A nanobody against the ESX secretion-associated protein EspG

The target was the ESX secretion-associated protein EspG from Pseudonocardiaceae.

Target sequence: MVATLTEVEFDLTWEALGLGERPYPIDVPSFGTTTAEREELRIGVIGSLTAKNLHDGRELDRELEDHLVLLARNDFSLDGLLSVGVPLRVLGVGQGSRSALAVQAGGEVRVGAAGPGGVVAEVAGMLPEVPAGPGNPVTLPKRVFHDAIDAYAAGGFANLEHALNRGGVSGRDLRTVTTLVESARSGGGQVAANAVDRVGRRTRTPVLNWFDTSAGRYLVLTSPQPDGSDWLTIGPVDPQRLAGRIRDLVDGVRA

Starting nanobody, numbered sequentially along the chain: QLQLVESGGGLVQAGGSMRLSCAASGTIAAFEMGWHRQAPGKQRELVAKIYKTSTYYDDSVKGRFTISRDNTKNTVYLQMNSLKVEDTAVYYCAAILFFLFVEFYWGQGTQVTVSS

This is the structural model for those sequences.
């Protein structure tokens, strides 16, 4: 079963179940400014959920409740921000053989079990089939790229080019990076995997990030260095390789 | 944290025109900017988006709507012509960044009502 909740339904239901902080990346506001206003909203939410057959006036649908609890407390998760025609906020979670998937789009949150392929397959399946872009990978310090994007945001292409050059990016690599920054986006996204260890500590992987251009898809990989700095590699990626990297991310954090 | 504020909505008769504006609290040059809409009882849908000068339009509005941006004013526009009753919706401005990380920002929306 897939339940479709409005943001206000999600907010008040999550609170009524006592589940704590909203689960990243789901981003719903806390509706109402006073306890009395929230109680009035909660009553209205029971009504609207009852109309959806997700509440019987006394209790929330048992399957929906089980999924929401799993979103709050789980052994592993895959969080994602995807631009696949519309922006999606995605959270897939698992504990033992149980799974749940939440997808926020268009002011609604859809909640259900992950399909038979599991969380990774569900998330990868949301991505359009975009072929790898042309060209060769470029590697540069993450700080240099970050500063260059800030410069671009502040002063456009000339500032982007100047910041990259000051950071040691020149020639072919400079042209490659500036061409990619200037390319129109048709989509993109990021995911990260999370796991809880035996003592309850939750760890999150670095994000896996990609973007789609009219010429194809590019992956951004972060490579941590022993000195604490990060380097980026930006290069072409095809759909099967991207899906494989998402699976590796989840498998790695669970190991 | 980028904030987006829409304006320019209201009531208009079918066949009329309207221009929406989206003012950003900061620099938008690196962002993909877009307009989405949500009709009563429907999912929010992409209407138009723009990155630099490259644009995209949903088939339902192509030829009638024009998205544009003015980076010096940190503002994005949606010019809506030949309006139809089915264009009635809350229109939302969105900003998306895809470089080192993904960020999604939404405005609060502005109501557009097309009467026949």
């Amino acid at each position: 079963m897939v339940a479709t909740l409005t943001e206000v339904e999600f907010d008040l239901t999550w609170e009524a179940l006592g589940l704590g902080e909203r689960p990243y990346p789901i981003d719903v506001p806390s509706f109402g400014t006073t306890t009395a206003e929230r109680e009035e909203l909660r009553i209205g939410v029971i009504g609207s959920l009852t109309a959806k057959n997700l509440h019987d006036g006394r209790e929330l649908d048992r399957e929906l409740e089980d999924h929401l609890v799993l979103l709050a407390r789980n052994d592993f998760s895959l969080d994602g921000l995807l631009s696949v025609g519309v922006p999606l906020r995605v959270l897939g979670v698992g504990q033992g053989s149980r799974s749940a998937l939440a997808v926020q789009a268009g002011g609604e949150v859809r909640v259900g079990a992950a399909g038979p392929g599991g969380v990774v397959a569900e998330v990868a399946g949301m991505l359009p089939e975009v072929p790898a872009g042309p060209g060769n990978p470029v590697t540069l310090p993450k700080r240099v790229f970050h500063d260059a994007i800030d410069a671009y945001a502040a002063g456009g292409f000339a500032n982007l080019e100047h910041a990259l050059n000051r950071g040691g990016v020149s020639g072919r690599d400079l042209r490659t990076v500036t061409t990619l920054v200037e390319s129109a986006r048709s989509g993109g996204g990021q995911v990260a995997a999370n796991a809880v260890d035996r003592v309850g500590r939750r760890t999150r992987t670095p994000v896996l990030n990609w973007f789609d251009t009219s010429a194809g898809r590019y992956l951004v990989l972060t490579s941590p260095q022993p000195d604490g700095s990060d380097w980026l590699t930006i290069g072409p990626v095809d759909p099967q390789r991207l899906a494989g990297r998402i699976r590796d991310l989840v498998d790695g954090v669970r190991a | 944290q980028l904030q987006l504020v829409e304006s320019g909505g209201g009531l208009v008769q079918a066949g009329g025109s309207m221009r929406l504006s989206c003012a950003a609290s900061g620099t938008i040059a690196a962002f993909e900017m877009g307009w989405h809409r949500q009709a009563p009882g429907k999912q929010r849908e992409l209407v138009a988006k723009i990155y630099k000068t490259s644009t995209y339009y949903d088939d339902s509005v192509k030829g009638r709507f024009t998205i544009s941006r003015d980076n010096t004013k940190n503002t994005v526009y949606l010019q809506m012509n030949s309006l139809k009753v089915e264009d009635t919706a809350v229109y939302y401005c969105a900003a998306i960044l895809f470089f080192l990380f993904v960020e999604f920002y939404w405005g609060q929306g502005t109501q557009v009502t097309v009467s026949s």

All structures and binding outcomes described here were predicted by computation, and none was measured.

The first candidate carried Tyr51→Arg/Val102→Leu. In the starting nanobody, which served as the baseline, Tyr51 of CDR2 hydrogen-bonded to the backbone of target Val181 and lay against Ser183 and Ala184. Val102 of CDR3 touched target Leu81, Gly189 and Gln190, with a backbone hydrogen bond to the last. Predicted affinity fell sharply. No reliable binding arrangement emerged, and the effects of the two substitutions could not be separated.

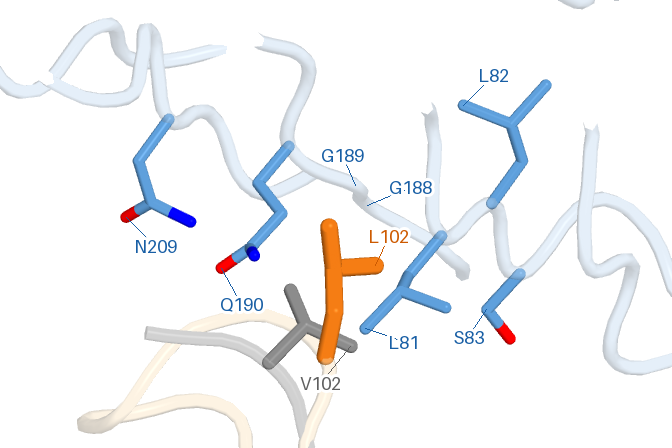
Val102→Leu overlaid on the baseline pose near target Leu81, Gly189 and Gln190, with the old side chain gray, the new one orange and target residues blue. In every panel, a dashed line is a polar contact in that particular model; the text goes by what most predictions agree on, which may be fewer bonds.

Phe99→Thr altered a CDR3 residue that rested against target Phe145, Ile149, Val181 and Arg185. The calculation disfavored it. Threonine retained only the contact with Ile149, and binder Phe104 lost its packing against target Arg89. A short polar side chain probably could not span this largely hydrophobic patch as the phenyl ring had.

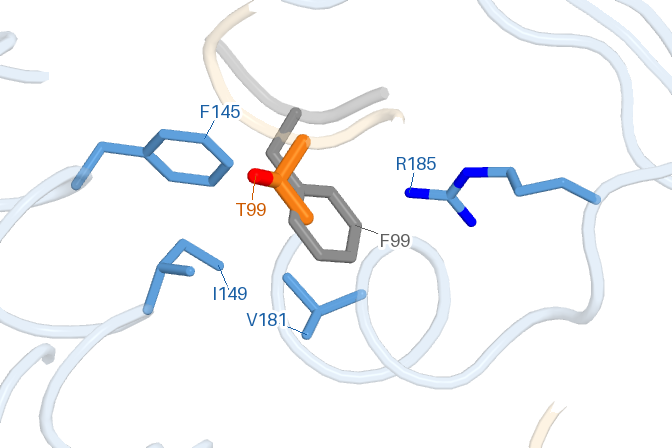
Phe99→Thr beside target Phe145, Ile149, Val181 and Arg185.

Ala29→Gly/Phe104→Ser changed a CDR1 residue that only grazed target Ala153 and a CDR3 ring that covered target Leu81, Leu82, Pro87 and Arg89. This candidate greatly underperformed in silico and could not be placed on the target with confidence. Removal of the ring from a nonpolar surface seemed the likelier cause, although glycine may also have loosened CDR1.

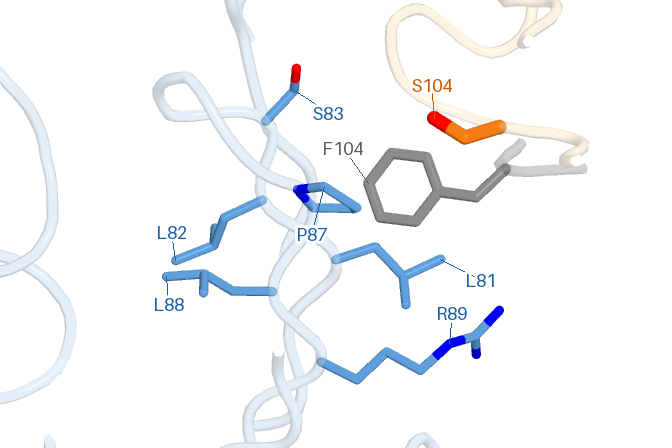
Phe104→Ser with target Leu81, Leu82, Pro87 and Arg89.

Next came Ala30→Val/Phe99→Asp. Binder Ala30 sat against target Tyr152 and Ala153, while Phe99 occupied the patch around target Phe145 and Ile149. The pair was predicted to be very harmful, and no dependable complex was obtained. Burying a carboxylate among hydrophobic groups would be costly, in keeping with the threonine result, but crowding by valine could have contributed.

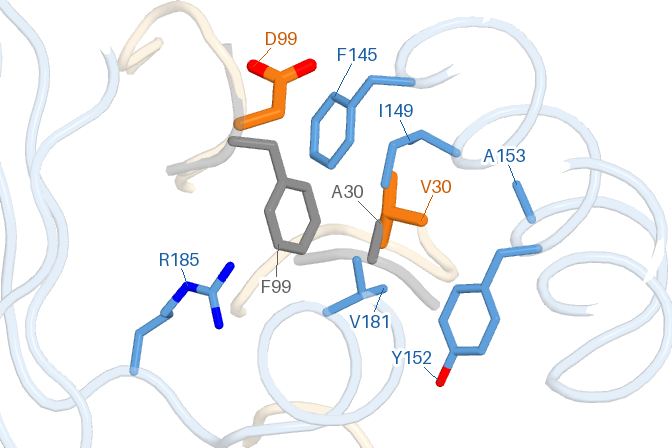
Ala30→Val/Phe99→Asp near target Phe145, Ile149, Tyr152 and Ala153.

Ser54→Ile enlarged a CDR2 residue that lightly brushed target Ala184. Predicted affinity was essentially unchanged, and serine was retained. Isoleucine did pack against Ala184, but this small added contact apparently offered little net benefit.

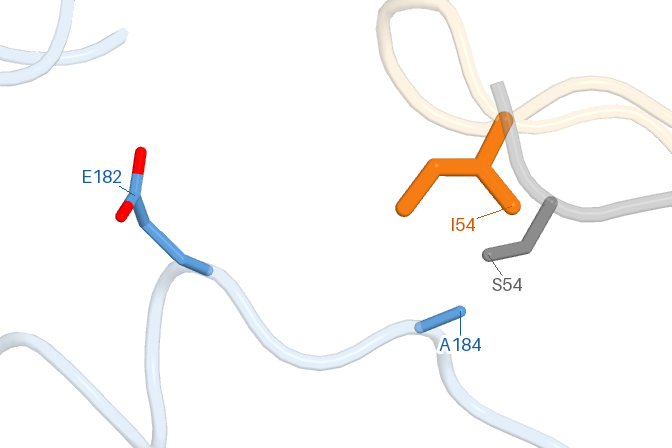
Ser54→Ile beside target Glu182 and Ala184.

In Glu32→Ser/Lys52→Asn, two charged binder residues became neutral. Glu32 of CDR1 had scarcely reached target Arg185, whereas Lys52 of CDR2 formed a salt bridge with target Glu182. Predicted affinity decreased steeply, leaving no trustworthy pose. Loss of the salt bridge was a plausible reason, though neither substitution was examined alone.

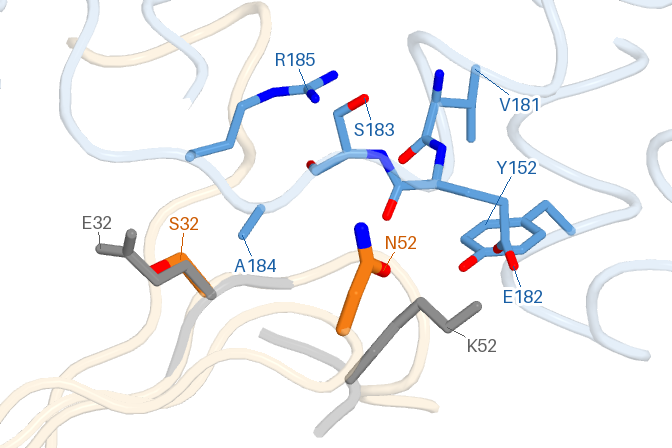
Glu32→Ser/Lys52→Asn overlaid on the baseline pose near target Glu182 and Arg185.

Leu97→Gly/Phe98→Tyr changed neighboring CDR3 residues. Leu97 had no consistent target contact, and Phe98 lay across target Ser83, Arg185, Gly187 and Gly188. The candidate outperformed the baseline in silico, and both substitutions were carried forward. Tyrosine preserved the ring's contacts and added a hydrogen bond to Ser83, while Gly97 still made no steady contact. The new bond may have helped, as may greater freedom in the loop backbone.

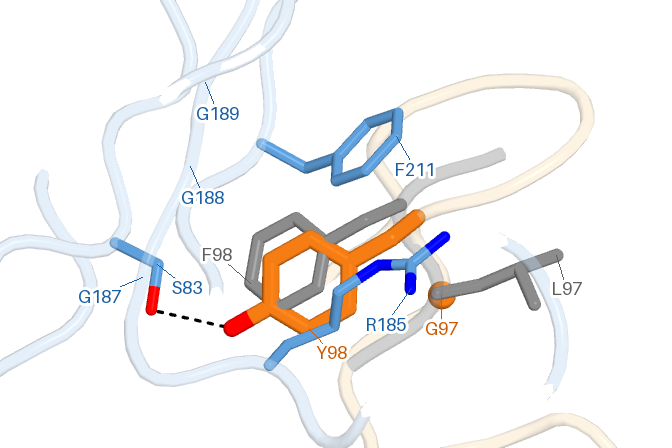
Leu97→Gly/Phe98→Tyr with target Ser83, Arg185, Gly187 and Gly188.

On this new baseline, Tyr51→Lys replaced the ring that touched target Ser183 and Ala184 and bonded to the Val181 backbone. It was strongly disfavored by the calculation. No convincing complex formed, suggesting that a flexible, charged chain was a poor replacement for an aromatic ring here, as arginine may have been earlier.

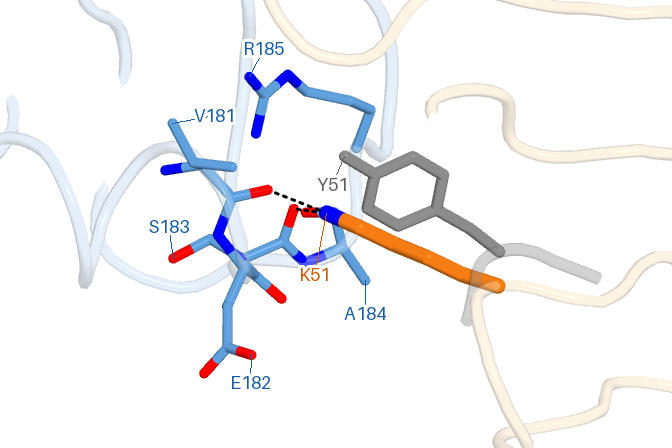
Tyr51→Lys beside target residues Val181 through Arg185.

Tyr51→Ile/Tyr98→Ser removed two binder rings, hydrogen-bonded respectively to target Val181 and Ser83. Predicted affinity fell. Neither new residue kept a stable target contact, and the nanobody shifted. It gained some interactions, including Ile96 against target Pro87, but Phe99 and Leu100 lost their packing against target Phe145 and His146, respectively. The gains apparently could not compensate for the combined losses.

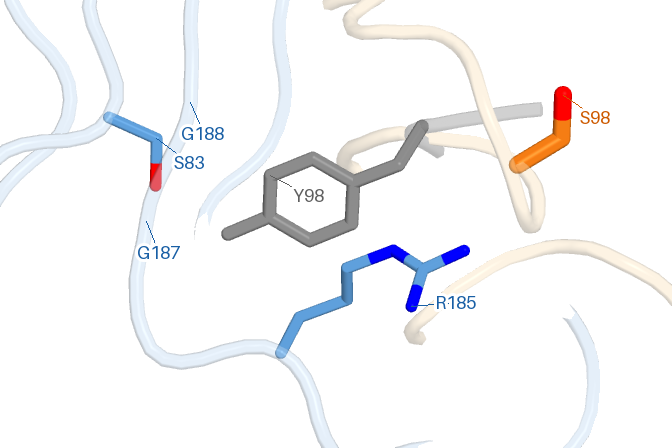
Tyr98→Ser near target Ser83, Arg185, Gly187 and Gly188.

Tyr51→Ser kept a hydroxyl group but removed the ring lying against target Ser183 and Ala184. A large decrease in predicted affinity followed. Serine only skimmed Ala184 and made no bond to target Val181, presumably because it was too short. A new contact between binder Thr27 and target Ala153 did not make up the difference.

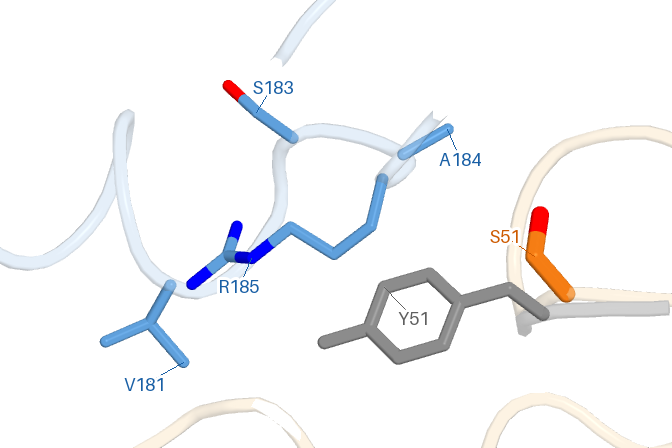
Tyr51→Ser with target Val181, Ser183 and Ala184.

Tyr51→Trp placed a larger ring at the same site, where tyrosine met target Val181, Ser183 and Ala184. Predicted affinity rose, and Trp51 joined the baseline. Tryptophan packed against Ala184 without the bond to Val181, and binder Lys52 lost a contact with target Tyr152. These contacts did not explain the gain, but the series at position 51 suggested that a broad aromatic surface mattered more than that particular hydrogen bond.

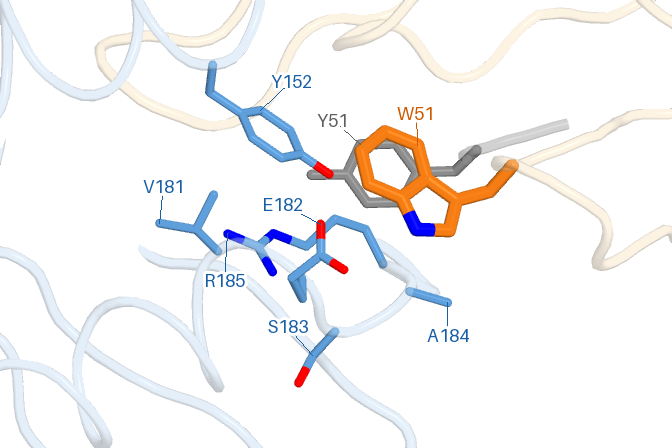
Tyr51→Trp near target Tyr152, Val181, Glu182 and Ala184.

Lys52→His exchanged the binder's salt-bridge partner for target Glu182 for a small aromatic side chain. The substitution was predicted to be helpful and was kept. Histidine hydrogen-bonded to target Tyr152 and leaned on Phe157. Binder Lys49 and Trp51 gained bonds to the target backbone at Arg185 and Val181, respectively, although Trp51 left target Ala184 and Tyr98 left target Ser83. The rearranged contacts seemed to outweigh the lost salt bridge.

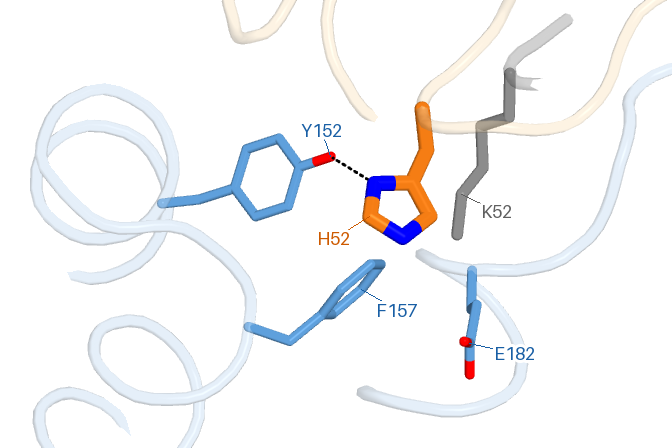
Lys52→His among target Tyr152, Phe157 and Glu182.

Tyr98→Ile/Phe101→Asn replaced two CDR3 rings. In the current baseline, Tyr98 touched target Ile149, and Phe101 lay against target Phe145, Asn209 and Val220. This candidate underperformed in silico. Both new side chains made only glancing contacts, the nanobody moved, and His52 lost its hydrogen bond to target Tyr152. Reduced packing was a likely cause, though it could not be assigned to either substitution alone.

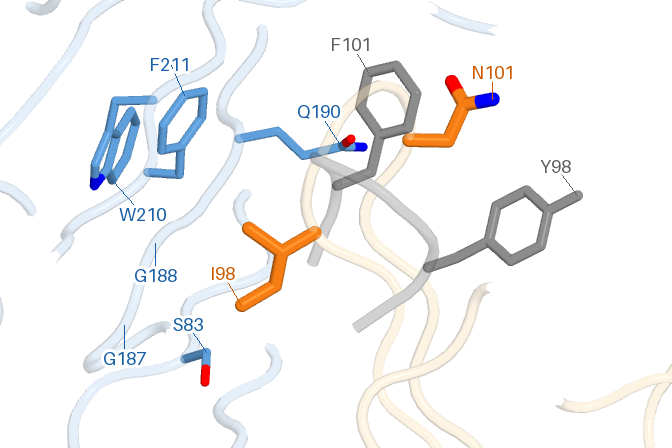
Tyr98→Ile/Phe101→Asn, with the baseline binder overlaid on the new pose, near target Ser83, Gln190, Trp210 and Phe211.

His52→Lys/Phe101→Pro restored lysine in place of the histidine touching target Tyr152 and Phe157, and removed the ring touching target Phe145, Asn209 and Val220. Predicted affinity increased, and both substitutions were retained. Lys52 regained its salt bridge with target Glu182, while Pro101 only brushed target Gln190. Binder Trp51 traded its contacts with target Val181 for a bond to the Glu182 backbone and packing against Ala184. Because histidine had previously been favored over lysine, proline may have helped by constraining CDR3, perhaps in combination with Lys52, but it was never examined alone on this baseline.

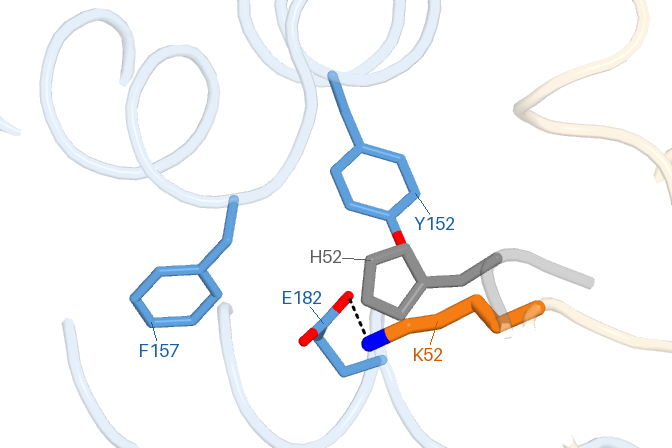
His52→Lys among target Tyr152, Phe157 and Glu182.

This last candidate was the best overall. It differed from the start by Tyr51→Trp/Leu97→Gly/Phe98→Tyr/Phe101→Pro, and it had a confidently modelled interface and much higher predicted affinity.

Final sequence: QLQLVESGGGLVQAGGSMRLSCAASGTIAAFEMGWHRQAPGKQRELVAKIWKTSTYYDDSVKGRFTISRDNTKNTVYLQMNSLKVEDTAVYYCAAIGYFLPVEFYWGQGTQVTVSS

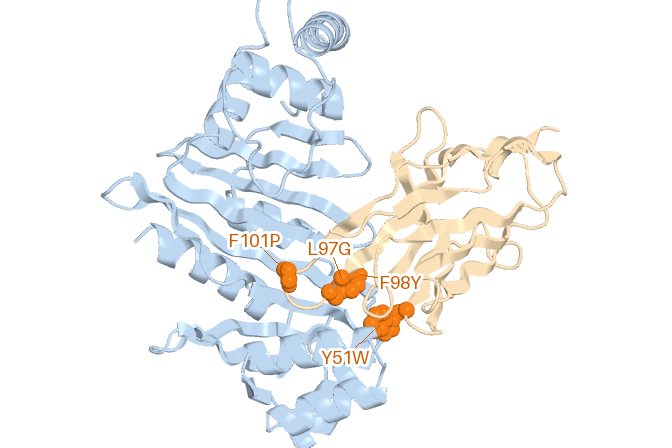
The final complex, with the target pale blue, the binder pale orange and side chains that differ from the start shown as orange spheres.

Taken together, the predictions favored a binder that gripped EspG with a largely hydrophobic CDR3, supported by CDR2. In CDR3, that meant Phe99 against target Phe145, Ile149 and Val181, and Phe104 over target Leu81, Leu82 and Pro87. It also meant an aromatic residue at 98, with tyrosine able to bond to target Ser83, and a compact Val102 beside target Gln190. Glycine at 97 and proline at 101 accompanied gains, possibly through loop shape, although among these CDR3 positions only 99 was varied singly.

In CDR2, the calculations favored a large aromatic residue at 51, preferably tryptophan. Position 52 accommodated either lysine paired with target Glu182 or histidine bonded to target Tyr152, and extra bulk at 54 brought no clear benefit. The substitutions to avoid, according to the predictions, were those putting small or charged side chains in place of the rings at 51 and 99, and probably small ones at 98 and 104.